The target is bacterial adenylosuccinate synthetase: MGEGPFPTEIKDSLGEKIREKGGEYGATTGRPRRCGWLDMVALRYAARINGFSGIVLTKLDILDDLDKIKICTAYRFEGKLYEEFPKELSILEKCEPVYEEVRGWKENTSGIKSFEKLPSAAQAYIKEIERMLNVKVRIISSGQKRDELIMRGEIF

The starting binder is a nanobody, numbered sequentially like the target: QVQLQESGGGLVQAGGSLRLSCAASGRTSDINAMGWFRQAPGKEREFVAAILWPGGITKYVDSVKGRFTISRDNSKNTVYLEMNSLKPEDTAVYYCGANDLQLFILGSQLGYGYWGQGTQVTVSS

All structures and binding effects here are computed predictions, not experimental findings.

## Trial 1: All three CDRs

Would you expect R27I, S29Y, G55V and L106D together to help the starting binder engage the target? No, they are predicted to hinder it greatly. The pose shifts, binder position 27 loses its contacts with target Arg31 and Arg33, and position 55 trades a backbone hydrogen bond with target Arg146 for packing on Leu149. No substitution can be blamed individually, and the starting design remains the current lead.

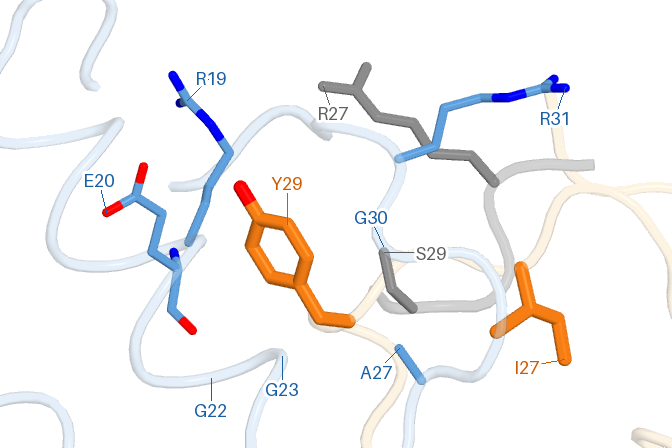
S29Y and R27I near target Arg19, Glu20 and Arg31, with the old binder overlaid on the new pose (old side chains gray, new orange, target blue). In every panel, a dashed line is a polar contact in that particular model; some don't hold up in repeat predictions, and the text doesn't count them.

## Trial 2: Positions 29 and 55

If S29E and G55P are made, is the binder stronger or weaker? Weaker, the prediction says. The binder's Glu29 gains a backbone hydrogen bond to target Arg146, but Pro55 loses the one glycine made there. Proline's rigid backbone may be a poor fit, though the pair is not separated.

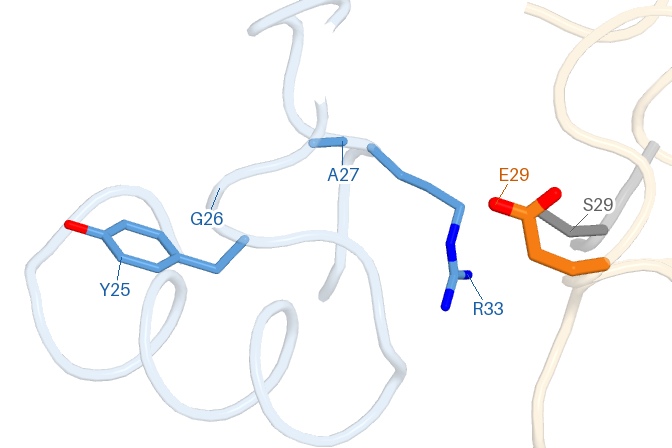
S29E beside target Tyr25, Gly26 and Arg33.

## Trial 3: Position 104

Would you agree that F104L makes a better binder than the current lead? No, it is predicted to be about equal and is not kept. In CDR3, leucine preserves the backbone hydrogen bond and packing with target Val56, losing only the packing on Thr58. The aromatic ring appears dispensable.

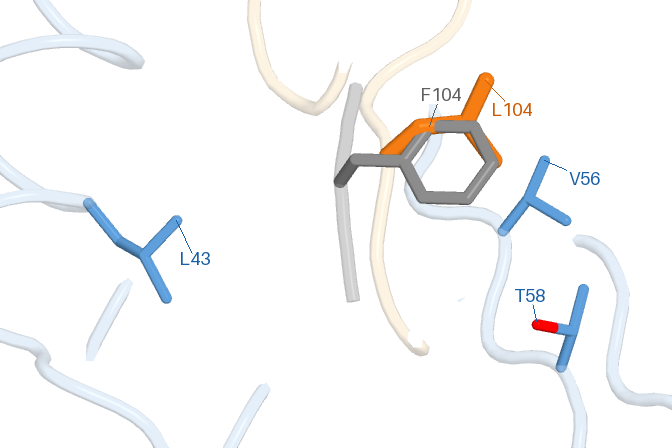
F104L with target Leu43, Val56 and Thr58.

## Trial 4: Position 103

Is binding enhanced by L103D? No, predicted binding is diminished. The binder's Leu103 nestles among target Leu38, Leu43, Ile55, Leu57 and Ile129, whereas aspartate reaches only Leu38 and Leu57. Burying a charge in this oily pocket is probably costly.

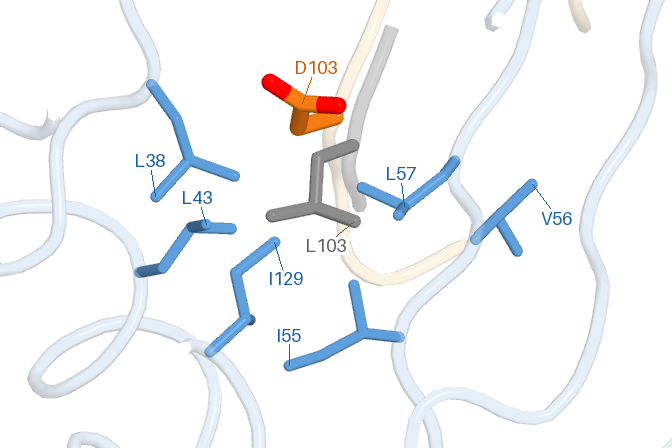
L103D among target Leu38, Leu43, Ile55, Leu57 and Ile129.

## Trial 5: CDR2 and position 108

Should W53S, P54A, I57V and S108N help engagement? No, modelled engagement seems unaffected, and the current lead stays. The binder's Val57 keeps the contact with target Ile139 and adds Ile155, while Asn108 packs on target Ala46 and Asn50 but drops serine's hydrogen bond. Small gains and losses may cancel.

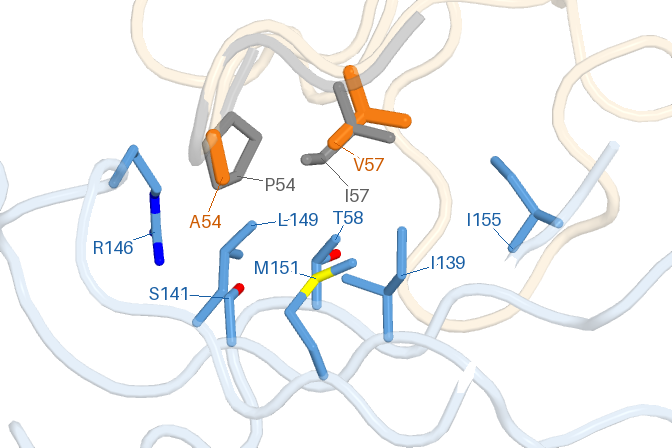
I57V and P54A near target Ile139, Arg146 and Ile155.

## Trial 6: Serine at 54

With P54S, would you call the binder stronger or weaker? Neither; predicted binding is comparable, so nothing is kept. The binder's proline rests on target Ser141, and serine only grazes it, suggesting that this contact contributes little.

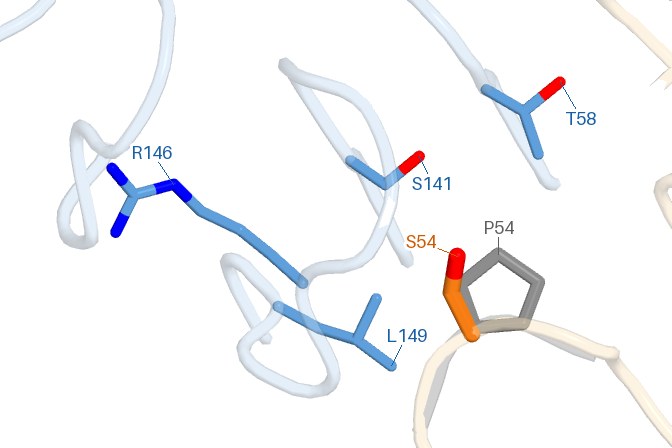
P54S near target Ser141, Arg146 and Leu149.

## Trial 7: Positions 55 and 103–105

Is it fair to say that G55S, L103A, F104Y and I105M improve on the current lead? No, the variant is predicted to bind worse. The binder's Met105 spreads its contacts beyond target Ala47, but Ala103 hardly reaches the hydrophobic pocket and Ser55 lacks the backbone bond to target Arg146. Either loss could contribute.

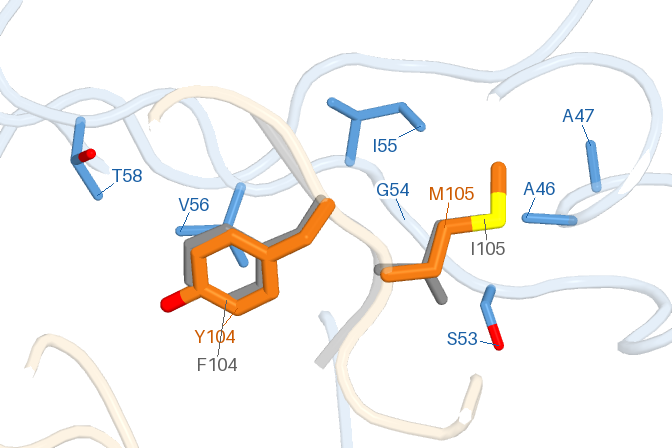
I105M and F104Y beside target Ala46, Ala47, Ile55 and Val56.

## Trial 8: Positions 27, 55, 104 and 110

Do R27I, G55Y, F104Y and L110V enhance binding? No, computed binding is diminished. The binder's Tyr55 gains broad contact with the target, from Ser141 to Leu149. However, Ile27 lacks arginine's hydrogen bond to target Arg31, and binder Asn32 and Leu101 lose theirs to target Thr58. Extra contact in one place does not guarantee a better interface.

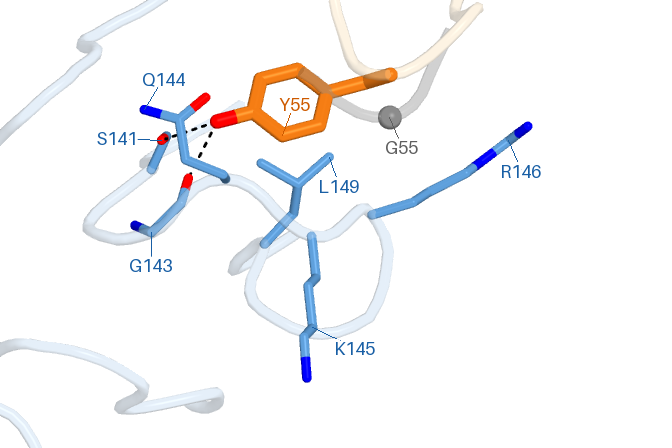
G55Y against target Ser141, Gln144, Lys145, Arg146 and Leu149.

## Trial 9: Positions 104 and 105

Would you expect F104W and I105Q to help? No, they are predicted to hinder engagement severely, and no reliable pose emerges. In the current lead, these binder positions rest on target Val56, Thr58 and Ala47. Tryptophan may be too bulky or glutamine too polar, but there are no new contacts to judge by.

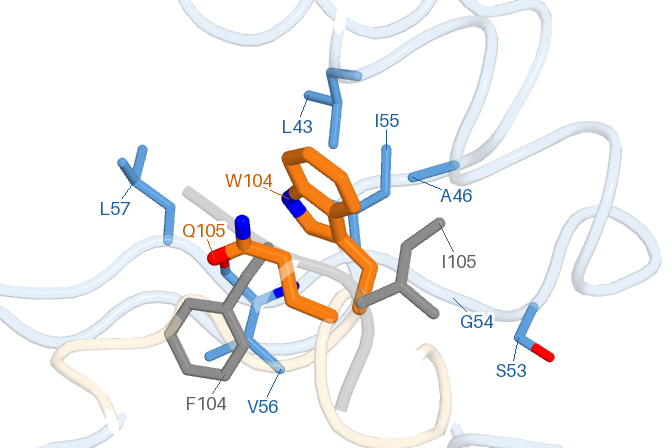
F104W and I105Q overlaid on the earlier pose, near target Leu43, Ala46 and Val56.

## Trial 10: Valine at 54

If P54V is made, is the result stronger or weaker? Neither; it is predicted to match the current lead, which stays. The binder's valine leans on target Arg146 and Leu149 instead of Ser141. This position seems to tolerate various small side chains.

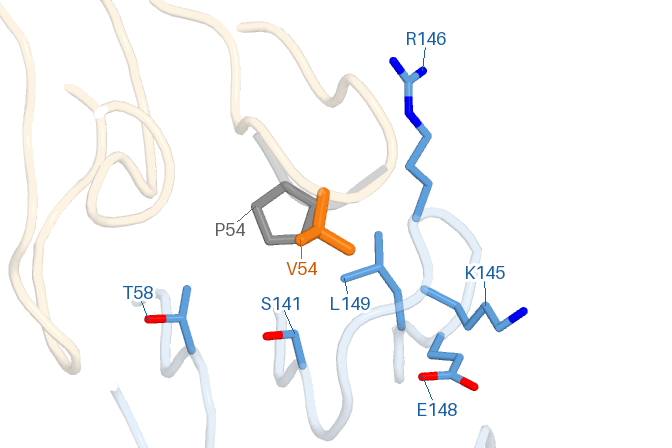
P54V near target Ser141, Arg146 and Leu149.

## Trial 11: Positions 54, 57, 103 and 111

Would you agree that P54A, I57V, L103T and G111S make a better binder? Yes, predicted binding is better, and all four enter the current lead. The contacts do not explain why. The binder's Thr103 retains only Leu38 from the target's pocket, Val57 still meets target Ile139, Ala54 makes only glancing contact, and Ser111 has no stable partner. Filling the pocket is apparently optional, which supports charge as aspartate's problem there.

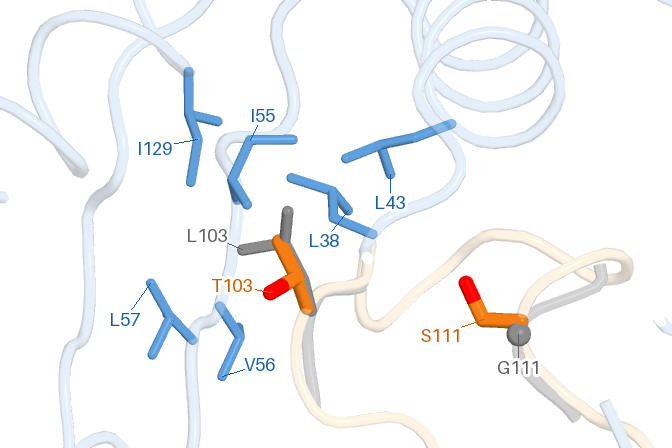
L103T and G111S, with target Leu38, Leu43, Ile55 and Leu57.

## Trial 12: Position 52

Is binding enhanced by L52H? No, it is predicted to fall sharply, leaving no trustworthy pose. The binder's Leu52, in CDR2, lies against target Val56 and Ile139. A polar, rigid imidazole probably suits this hydrophobic strand surface poorly.

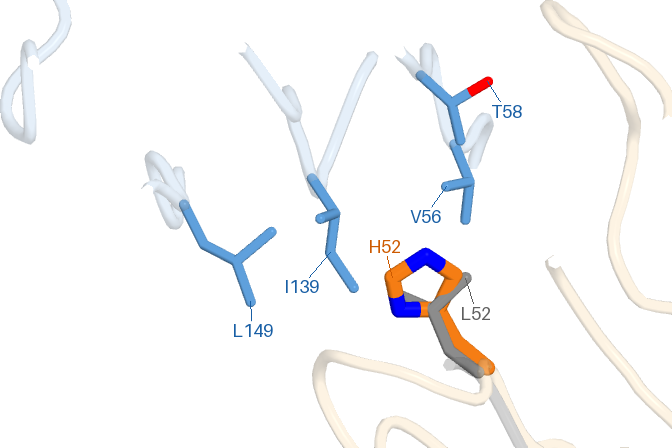
L52H near target Val56, Thr58 and Ile139.

## Trial 13: Position 26 and CDR3

Should G26R, L101F, G107D and G113A help the binder engage? No, they are predicted to hinder it badly. The binder's Asp107 gains a hydrogen bond to target Ser53, but the pose moves. Binder Leu52 leaves target Val56, and Gln102 gives up its backbone pairing with target Thr58 to Thr103. Replacing three glycines may restrict the loops, though no single cause is isolated.

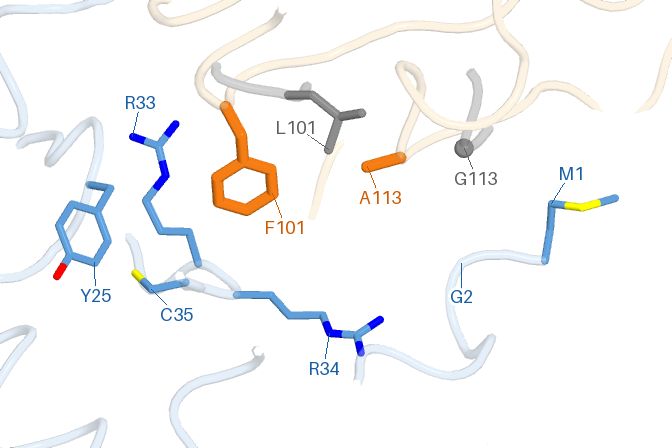
L101F and G113A near target Met1, Gly2 and Arg33.

## Trial 14: Position 110

Would L110A give a stronger or weaker binder? Stronger, according to the prediction, and it joins the current lead. Alanine still packs on target Tyr45 and Ala46 but releases Ile49. Binder Ser108 moves its hydrogen bond from target Asn50 to the Ala46 backbone, while binder Gly107 bonds to Asn50. The smaller side chain may let CDR3 settle against this helix.

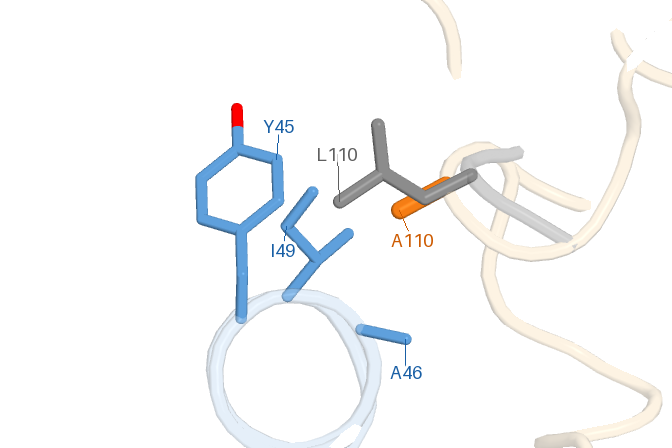
L110A against target Tyr45, Ala46 and Ile49.

## Trial 15: Positions 30 and 99

Is it fair to call the variant with D30G and N99T a better binder? Yes, it is predicted to bind better, and both are carried forward. Binder position 30 loses its salt bridge with target Arg33, and position 99 makes no lasting contact before or after. Elsewhere, binder Gly107 gains a backbone hydrogen bond to target Ser53, and binder Ile105 packs on target Gly51. The benefit may be indirect, through loop shape.

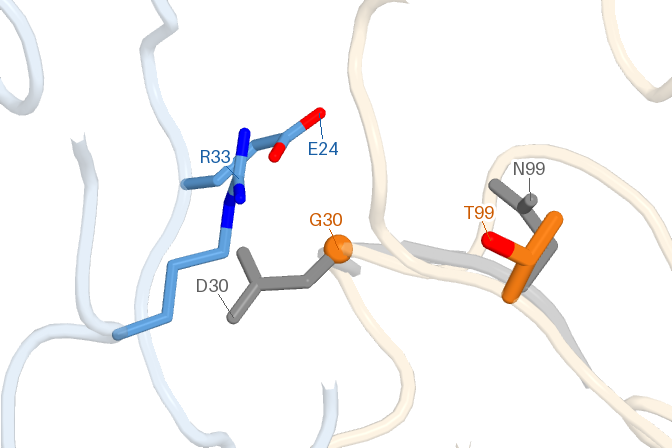
D30G and N99T, with target Glu24 and Arg33.

## Trial 16: Positions 29, 32, 52 and 114

Do S29V, N32S, L52V and Y114R enhance binding? No, modelled binding is diminished. The binder's shorter Val52 keeps target Val56 but loses Ile139, and Arg114 only brushes target Gly2, where tyrosine packed. Binder position 32 moves its hydrogen bond from target Lys59 to Thr58. The thinner packing is a plausible cause.

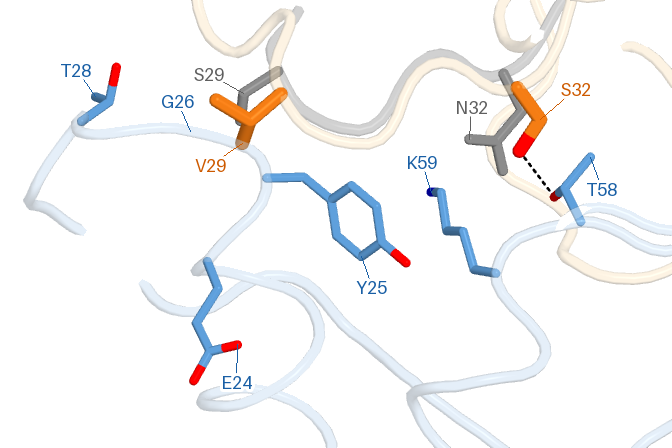
S29V and N32S near target Gly26, Thr58 and Lys59.

## What the target asks of a binder

The best design comes from trial 15 and is predicted to bind far better than the start. It carries D30G, P54A, I57V, N99T, L103T, L110A and G111S: QVQLQESGGGLVQAGGSLRLSCAASGRTSGINAMGWFRQAPGKEREFVAAILWAGGVTKYVDSVKGRFTISRDNSKNTVYLEMNSLKPEDTAVYYCGATDLQTFILGSQASYGYWGQGTQVTVSS

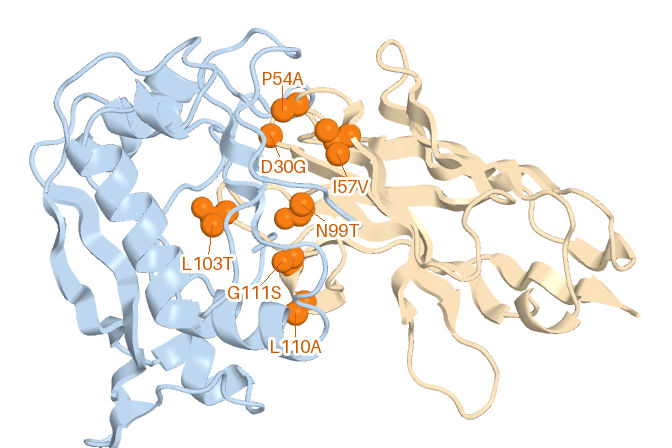
The final complex, with the target pale blue, the binder pale orange and the substituted side chains as orange spheres.

The predictions favor a CDR3 that pairs its backbone with the target, joining binder Gln102 to target Thr58 and binder Phe104 to target Val56. On the binder, position 104 accepts phenylalanine or leucine, and position 103 suits an uncharged residue such as threonine or leucine. Hydrophobic Ile105 packs on the target's helix around Ala46, where small residues at binder positions 107 and 110 accompany a favorable fit.

In CDR2, the predictions favor leucine at 52 against target Val56 and Ile139, with valine or isoleucine at 57. Position 54 is forgiving, while every variant replacing Gly55 fares worse, though always alongside other changes. They argue against charge at binder position 103, histidine at 52, and tryptophan at 104 combined with glutamine at 105.